The surface covered here is a mostly greasy patch of helix on the target, a Rap1a immunity protein domain-containing protein from unclassified Pseudomonas. Target residues M62, V64, V65, I66, P68 and I69 supply the hydrophobic area, T58 and the acidic E61 lie among them, and loop residues F13, L20, L70 and K80 complete the site.

Target sequence: MKAWTIGTGLLIFAVSGNALAMDGNGLLKACQGAVRFSDTRVMDDEFSSGYCFGVLQTVGEMMVVINPILKPEKQVCAPKGMTNEQAARITVKYLKENPSKLHQDGSSLVVFALLDSYPCMPNH

The binder is a nanobody, a single antibody domain that makes contact mainly through three loops, CDR1, CDR2 and CDR3. Its residues are numbered sequentially along the chain shown, not by an antibody scheme.

Starting binder sequence: QVQLQESGGGLVQAGGSLRLSCAASGQTSGLYVMGWFRQAPGKEREFVALIFLSSGITYYADSVQGRFTISRDNAETTVYLQMNSLKPEDTAVYYCAAVDARSSADDELFKYWGQGTQVTVSS

The predicted pose of the binder on its target:
Amino acid sequence: MKAWTIGTGLLIFAVSGNALAMDGNGLLKACQGAVRFSDTRVMDDEFSSGYCFGVLQTVGEMMVVINPILKPEKQVCAPKGMTNEQAARITVKYLKENPSKLHQDGSSLVVFALLDSYPCMPNH
Amino acid sequence: QVQLQESGGGLVQAGGSLRLSCAASGQTSGLYVMGWFRQAPGKEREFVALIFLSSGITYYADSVQGRFTISRDNAETTVYLQMNSLKPEDTAVYYCAAVDARSSADDELFKYWGQGTQVTVSS
Repeated sequence: MKAWTIGTGLLIFAVSGNALAMDGNGLLKACQGAVRFSDTRVMDDEFSSGYCFGVLQTVGEMMVVINPILKPEKQVCAPKGMTNEQAARITVKYLKENPSKLHQDGSSLVVFALLDSYPCMPNH
Repeated sequence: QVQLQESGGGLVQAGGSLRLSCAASGQTSGLYVMGWFRQAPGKEREFVALIFLSSGITYYADSVQGRFTISRDNAETTVYLQMNSLKPEDTAVYYCAAVDARSSADDELFKYWGQGTQVTVSS
């Protein structure tokens, strides 16, 4: 259930788990749109592409705090020049390879995708 | 500046529950993250849980995932740690800590720390 309607004639958009809290299924669809735009320069779903990049930006900001407190084997060592486009490609790959996890929170899955590609141990 | 005050520690039986509170006071509008660390005697301080104050996104250490829940009360800048299914291994001094959004690159990431509250889980 995405929306909670207050039954007094005033509709308050009180959606827990709105578009900003997509699971891996929604994230996959959105980031596929972003990659398609990057590959073809044709914007066929501008909202999905924007949502994908927004999630990636937010996770990047969270990782500034999270990464230093993780155990070394769980730390992400992304290259200094990694772009949101590159992150989107990495995310799409991970989600396609891990369908059993698609029910999980999209932000968490981005972290897992980055860890899969850029572990600090052993090849950082 | 910001002061952090923990409360709610104590002695509890294994399998029991406790709820820790951390009240932030002072110039709290710049706080970005609040969280909990713990340190048992003779061991290194370890991360327990954190919450991003703006988004409400939480993150947990593997050892407490599913048993502990961090939450916040935005009205008073107070963070809670609900600890369920406590084990003797959870015995430690629990510290509240916070990240300031304006922290310089030279500074420790968690700039503010409380004095700690003892949690003891008996078998």

In this starting design, Y32 and V33 of CDR1 and L109 and F110 of CDR3 all rest against the target's V65. From CDR2, F52 covers M62, V65 and I66, I57 meets M62, and Y59 reaches I66 and L70. In the framework, F47 lies on I69 and D62 forms a salt bridge with K74. No experiment stands behind what follows: structures and binding effects alike are computed, not measured. Each step changes the best design so far, called the parent.

The first mutation is A101R, in CDR3. A101 has no lasting contact with the target, so the change swaps a small, idle side chain for a long, positively charged one. The variant is expected to bind about as well as the parent, which stays in place. R101 finds no lasting partner either, and the binder shifts enough to lose the salt bridge from D62 to K74. With no new contact to credit, a neutral result is unsurprising.

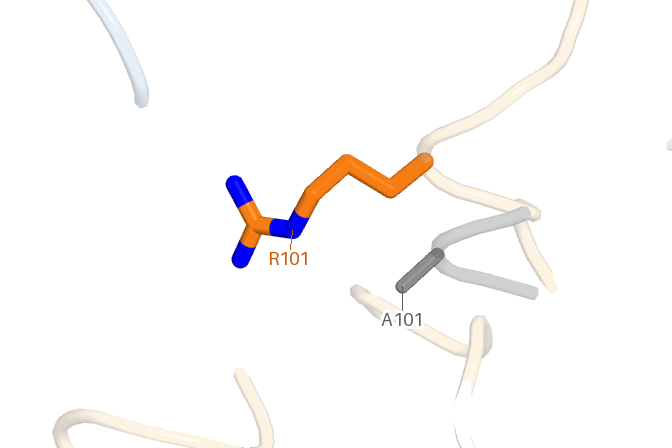
A101R in close-up, with the old side chain in gray and the new one in orange; target residues would be blue, but none is close enough to be drawn. The close-ups each come from a single predicted structure, whose polar contacts are dashed; the text counts only contacts that most of the models share.

The next step combines Y32L in CDR1, L50I in CDR2 and V99A in CDR3. In the parent, Y32 lies on V65, L50 lightly meets V65 and I69, and V99 grazes V65. Together the mutations are expected to give a weaker binder, so the parent is kept. The model offers no reliable placement for the variant, so its contacts can't be read. Losing the tyrosine's ring and trimming V99 may both cost hydrophobic contact, but the step can't separate them.

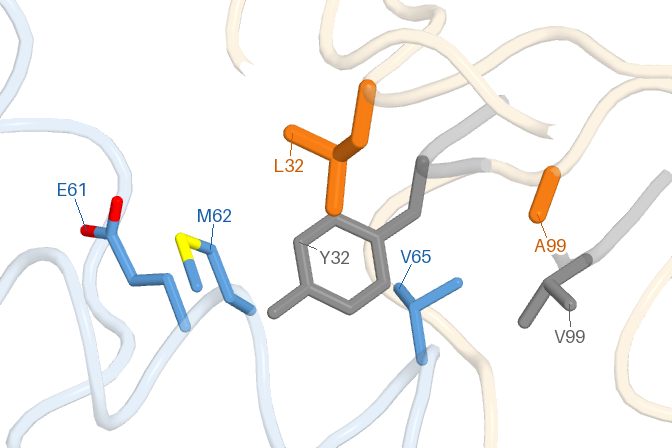
Y32L and V99A in close-up, near target residues E61, M62 and V65.

V33L changes CDR1 alone. V33 sits against V65, and leucine is just one carbon larger and equally greasy. Even so, the variant is expected to be a far weaker binder, and the parent stands. No trustworthy complex is predicted, so there are no new contacts to describe. Since the chemistry hardly changes, the likeliest culprit is size: there may be no room for a longer side chain.

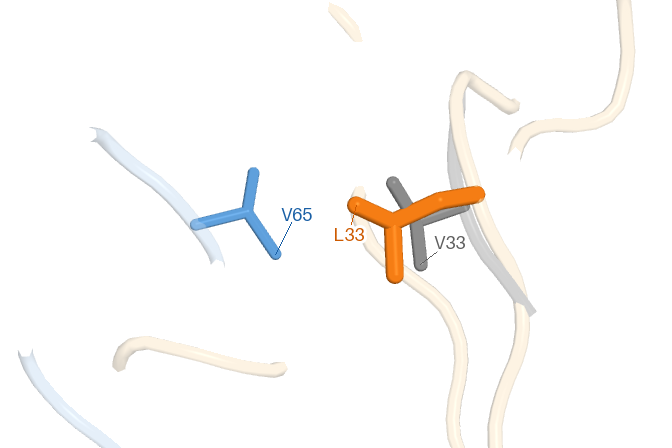
V33L laid onto the earlier design's pose, beside target residue V65.

Three mutations come together next: V33A in CDR1, with S104L and L109P in CDR3. V33 and L109 both touch V65, while S104 touches nothing lasting. This variant is expected to be a stronger binder and becomes the parent. A33 makes no lasting contact, but L104 now covers E61 and V64, P109 lightly meets V64 and V65, and L50 settles on V65. The salt bridge from D62 to K74 is gone. The new hydrophobic contact from L104 is a plausible contributor, though nothing here isolates it.

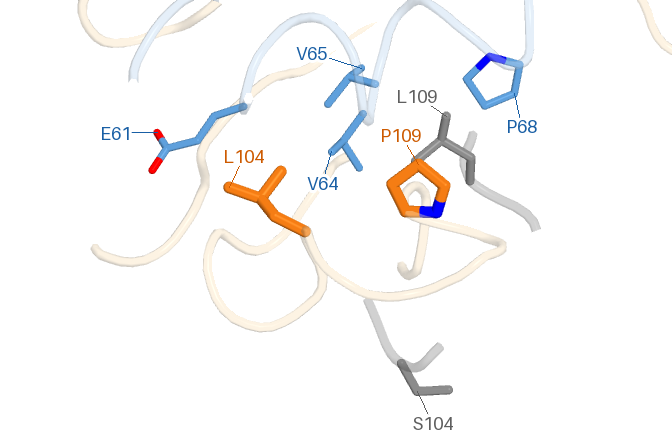
S104L and L109P in close-up, with target residues E61, V64, V65 and P68.

V99I adds one carbon to a CDR3 residue that, in the new parent, sits firmly against V65. The prediction is a far weaker binder, and the mutation is dropped. The model can't place the variant with confidence. Isoleucine is as hydrophobic as valine, so the extra bulk is the probable problem.

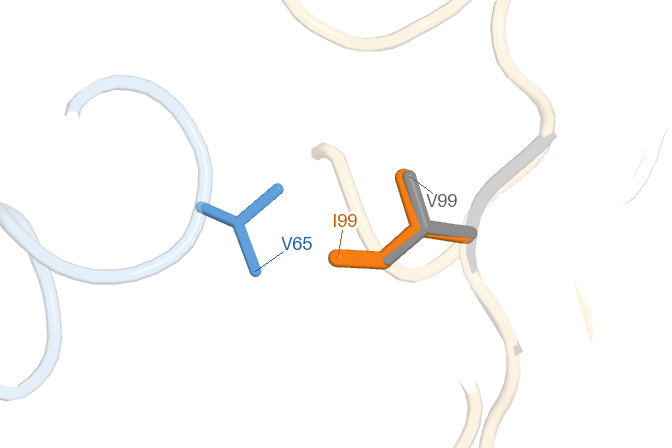
V99I laid onto the earlier design's pose, beside target residue V65.

With F52E, an acid replaces an aromatic ring in CDR2. F52 covers M62, V65 and I66, near the center of the greasy patch. The variant is expected to be a weaker binder, and F52 is retained. E52 rests on T58 and M62 as the binder shifts; L50 picks up M62 and I66, but Y32 loses V65 and Y59 loses I69. A charged side chain is probably a poor substitute for a ring on so hydrophobic a surface.

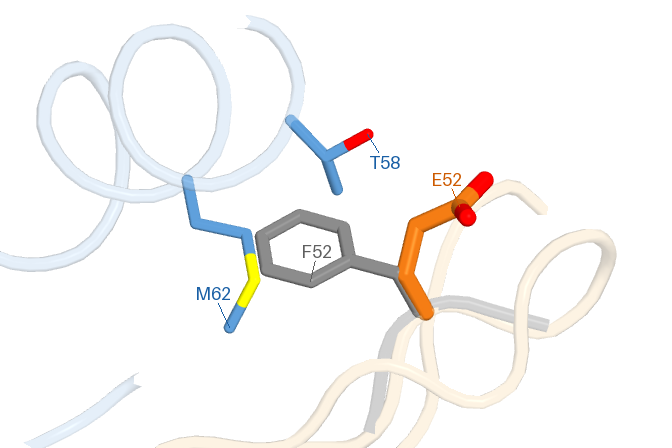
F52E, with the old binder laid onto the new pose, near target residues T58 and M62.

F52Y tests the same position more gently, keeping the ring and adding a hydroxyl. Here the expected binding is about equal to the parent's, and the parent remains. Y52 still lies on M62 and V65 and its side chain gains a hydrogen bond to the backbone of M62, but contact with I66 goes. The gain and the loss may roughly cancel.

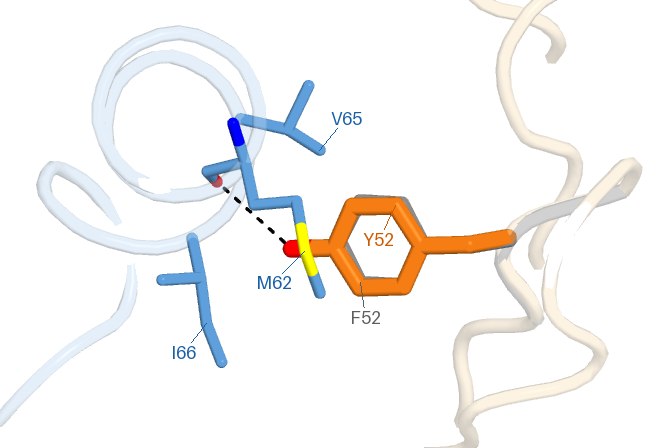
F52Y, with the old binder laid onto the new pose, near target residues M62, V65 and I66.

Another triple follows: L50I in CDR2, with L104M and F110L in CDR3. L50 and F110 both rest on V65, and L104 covers E61 and V64. The combination is expected to be a weaker binder and is not carried forward. I50 moves to I66, M104 to V65 and L110 to I69, while E46 gains a salt bridge with K71. New contacts thus do not rescue the design. Loss of the ring at 110 may matter, but the three effects are entangled.

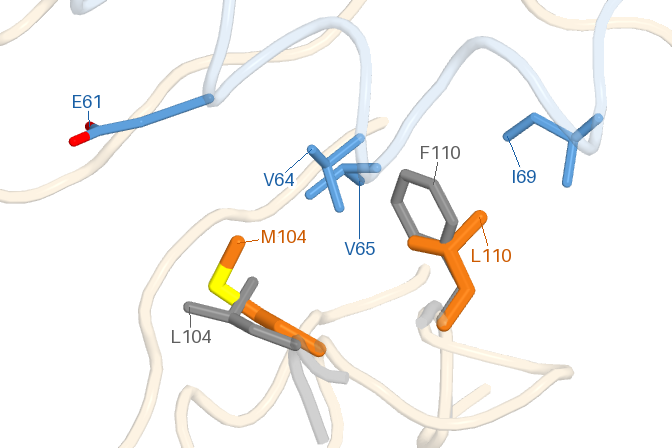
L104M and F110L, with the old binder laid onto the new pose, near target residues E61, V64, V65 and I69.

Y32D in CDR1 is joined by D106S and F110D in CDR3. Y32 and F110 both press on V65; D106 only brushes V64. The outcome is predicted to be a far weaker binder, and the parent is unchanged. No dependable arrangement emerges from the model. Putting two acids where two rings met a valine probably removes hydrophobic contact, though the share of each mutation is unknown.

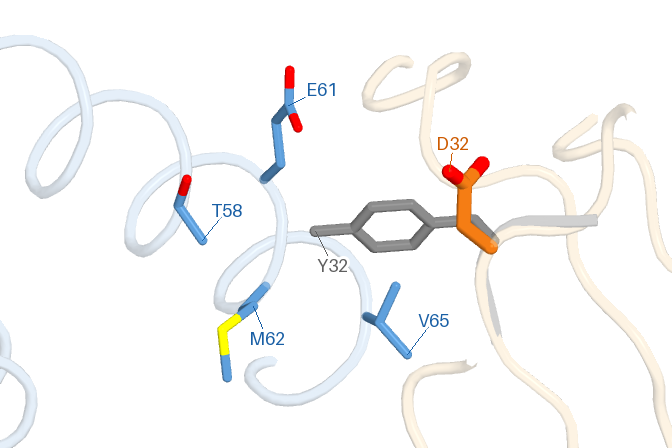
Y32D laid onto the earlier design's pose, near target residues T58, E61, M62 and V65.

L104F returns to CDR3 and exchanges a branched side chain for a flat ring. L104 spans E61 and V64. The variant is expected to match the parent closely, so L104 stays. F104 keeps E61 but gives up V64, while neighboring P109 gains firmer contact with V65. That exchange could explain the even result.

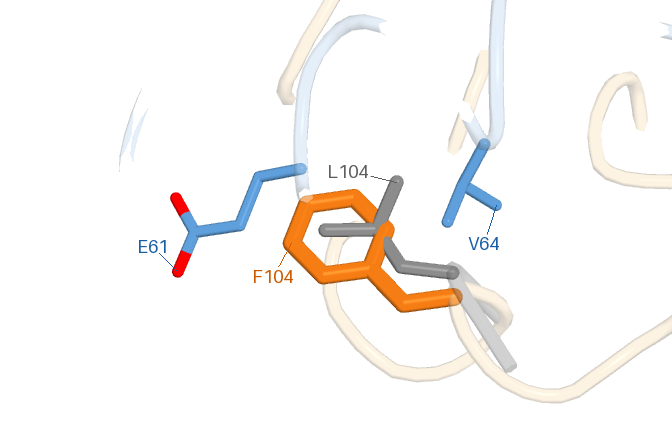
L104F, with the old binder laid onto the new pose, near target residues E61 and V64.

The next variant carries Y32R in CDR1 plus L50W and I57Y in CDR2. Y32 and L50 lie on V65, and I57 on M62. It is expected to be a far weaker binder, and none of the three is kept. The model gives no credible complex. Much added bulk in CDR2 and a charge facing V65 are both plausible causes, and they can't be told apart.

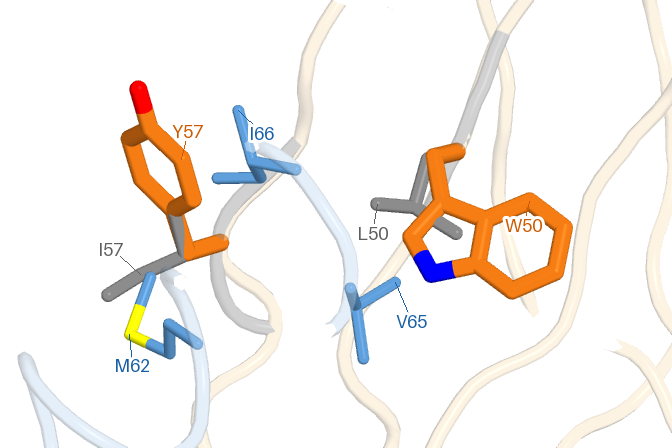
L50W and I57Y laid onto the earlier design's pose, near target residues M62, V65 and I66.

V99L revisits the CDR3 valine that rests on V65, again with one added carbon, now branched differently. A far weaker binder is predicted once more, and V99 stays. Without a believable placement, no contacts can be compared. As with isoleucine, size is the likely obstacle.

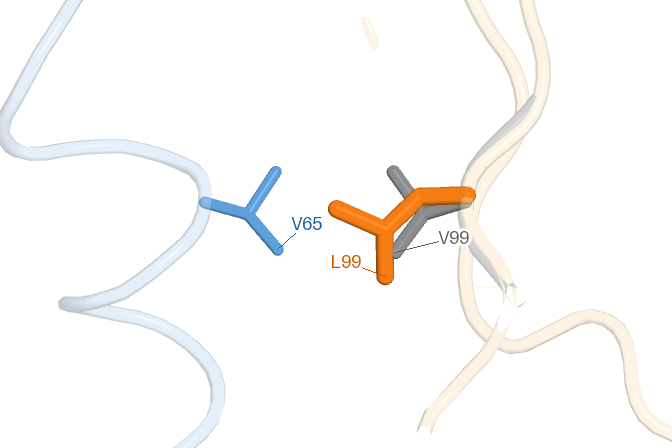
V99L laid onto the earlier design's pose, beside target residue V65.

Y59S cuts a large aromatic residue in CDR2 down to a small polar one. Y59 covers I66, I69 and L70, at the edge of the patch. The variant is expected to be a weaker binder and is set aside. S59 has no lasting contact, and the whole binder shifts. Losing the ring's broad hydrophobic contact is the simplest explanation.

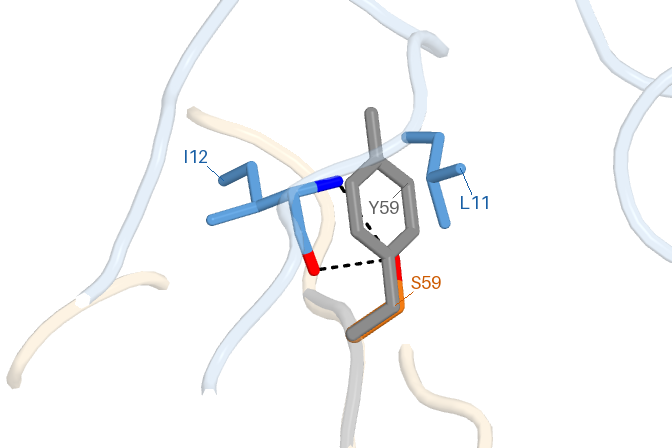
Y59S, with the old binder laid onto the new pose, near target residues L11 and I12.

A101R now appears again, this time on a parent that carries A33, L104 and P109. As before, A101 has no lasting contact. On this background the variant is expected to be a stronger binder, and it becomes the parent. R101 makes only slight contact with E61, and Y59 loses L70. Opposite charges on R101 and E61 may help a little, but no salt bridge is seen, so the contacts don't fully explain the gain.

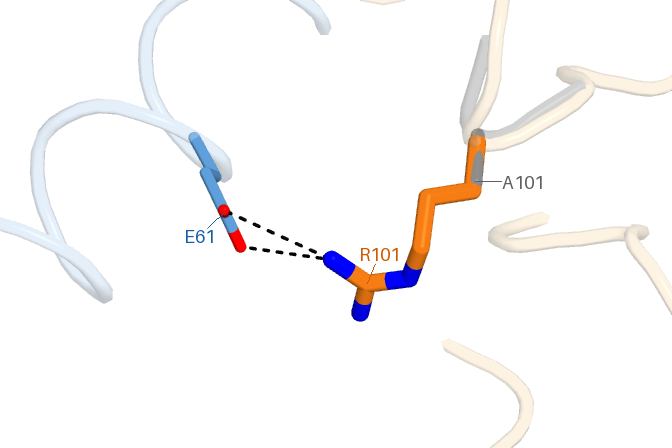
A101R, with the old binder laid onto the new pose, near target residue E61.

L104W places the largest side chain yet at this CDR3 position, where L104 covers E61 and V64. It is expected to be a weaker binder, and the leucine remains. W104 lies on G60 instead, and the binder shifts. Tryptophan may simply be too large to sit where leucine does.

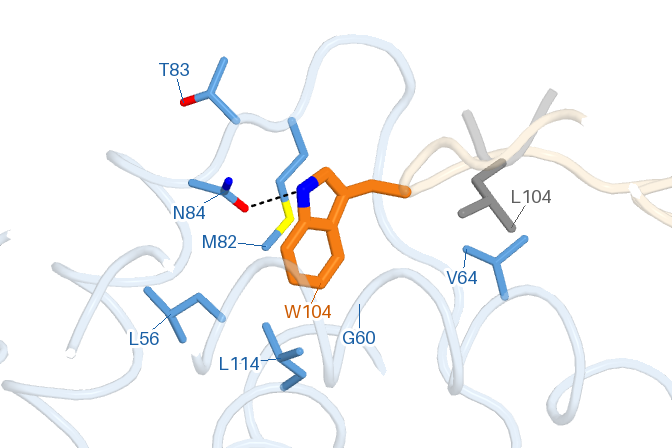
L104W, with the old binder laid onto the new pose, near target residues including G60, V64 and M82.

F110W enlarges the CDR3 ring that rests on V65 and adds a polar N–H group. The variant is expected to be a stronger binder and takes over as the parent. W110 stays on V65 and its side chain also hydrogen-bonds to that residue's backbone, although L50 loses V65. The added hydrogen bond is a reasonable source of the gain.

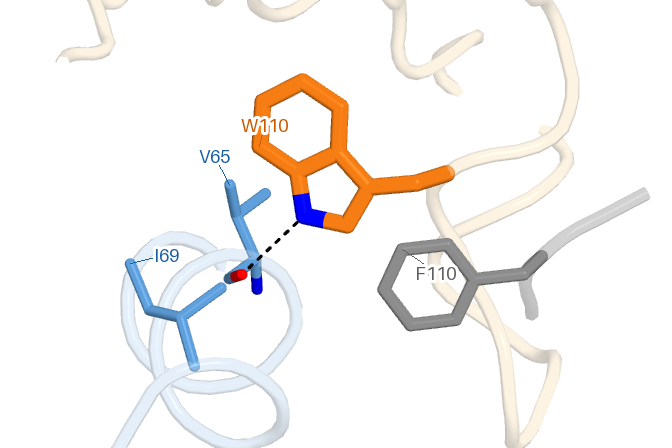
F110W in close-up, near target residues V65 and I69.

W110L then replaces that tryptophan with a smaller, purely aliphatic side chain. W110 supplies both the packing and the hydrogen bond at V65. A far weaker binder is expected, and W110 is kept. L110 only skims I69, and Y59 loses I69 as well. Leucine can't make the side-chain hydrogen bond and offers less surface, which fits the size of the drop.

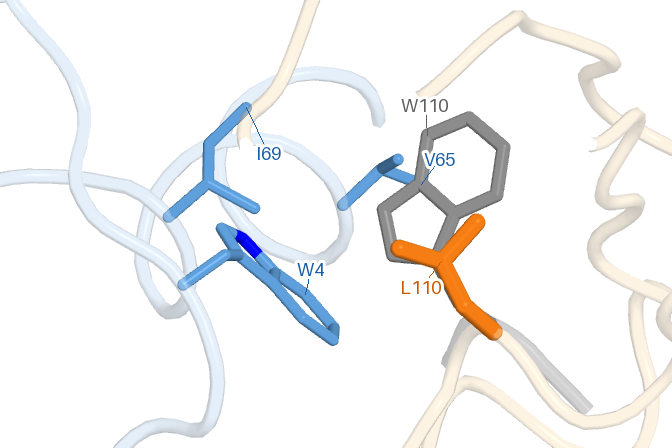
W110L in close-up, near target residues W4, V65 and I69.

The best design is therefore the parent of that last step, carrying V33A, A101R, S104L, L109P and F110W. It is expected to be a far stronger binder than the starting design, though its modelled interface earns only moderate confidence.

Final binder sequence: QVQLQESGGGLVQAGGSLRLSCAASGQTSGLYAMGWFRQAPGKEREFVALIFLSSGITYYADSVQGRFTISRDNAETTVYLQMNSLKPEDTAVYYCAAVDRRSLADDEPWKYWGQGTQVTVSS

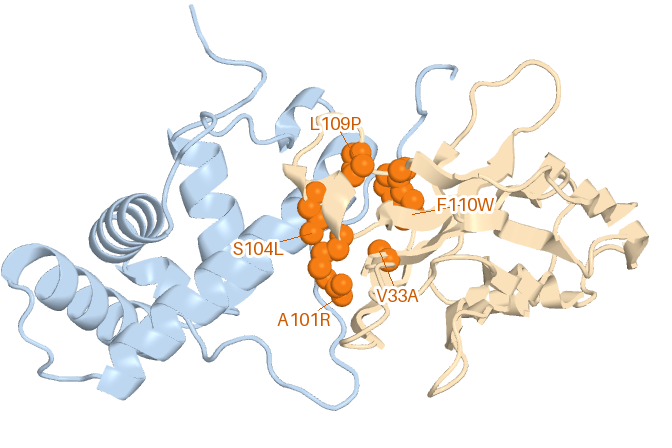
The whole final complex, with the target in pale blue, the binder in pale orange and the side chains that differ from the start as orange spheres.

What the predictions favor is a largely hydrophobic binder surface centered on the target's V65, with side chains sized to their places. Position 110 has the clearest preference: tryptophan, which pairs ring contact with a hydrogen bond, is favored over phenylalanine and strongly over leucine. Position 52 wants an aromatic ring over M62 and V65; phenylalanine and tyrosine serve about equally, and glutamate does not. Position 59 wants its tyrosine against I66 and I69 rather than a small polar residue. Position 99 calls for valine, since either larger isomer is predicted to be very costly; alanine there was tried only among other changes. Position 33 also appears intolerant of leucine, while alanine is acceptable in the company of L104 and P109. At 104, leucine or phenylalanine suits E61 and V64, but tryptophan is too much. Arginine at 101 helps only on the improved background, for reasons the contacts leave partly open. Y32 is probably best left alone, though its replacements were never tested singly. The things to avoid are acids facing the greasy patch and extra bulk where the fit is already close. The salt bridge to K74 seems dispensable, since the design improves without it.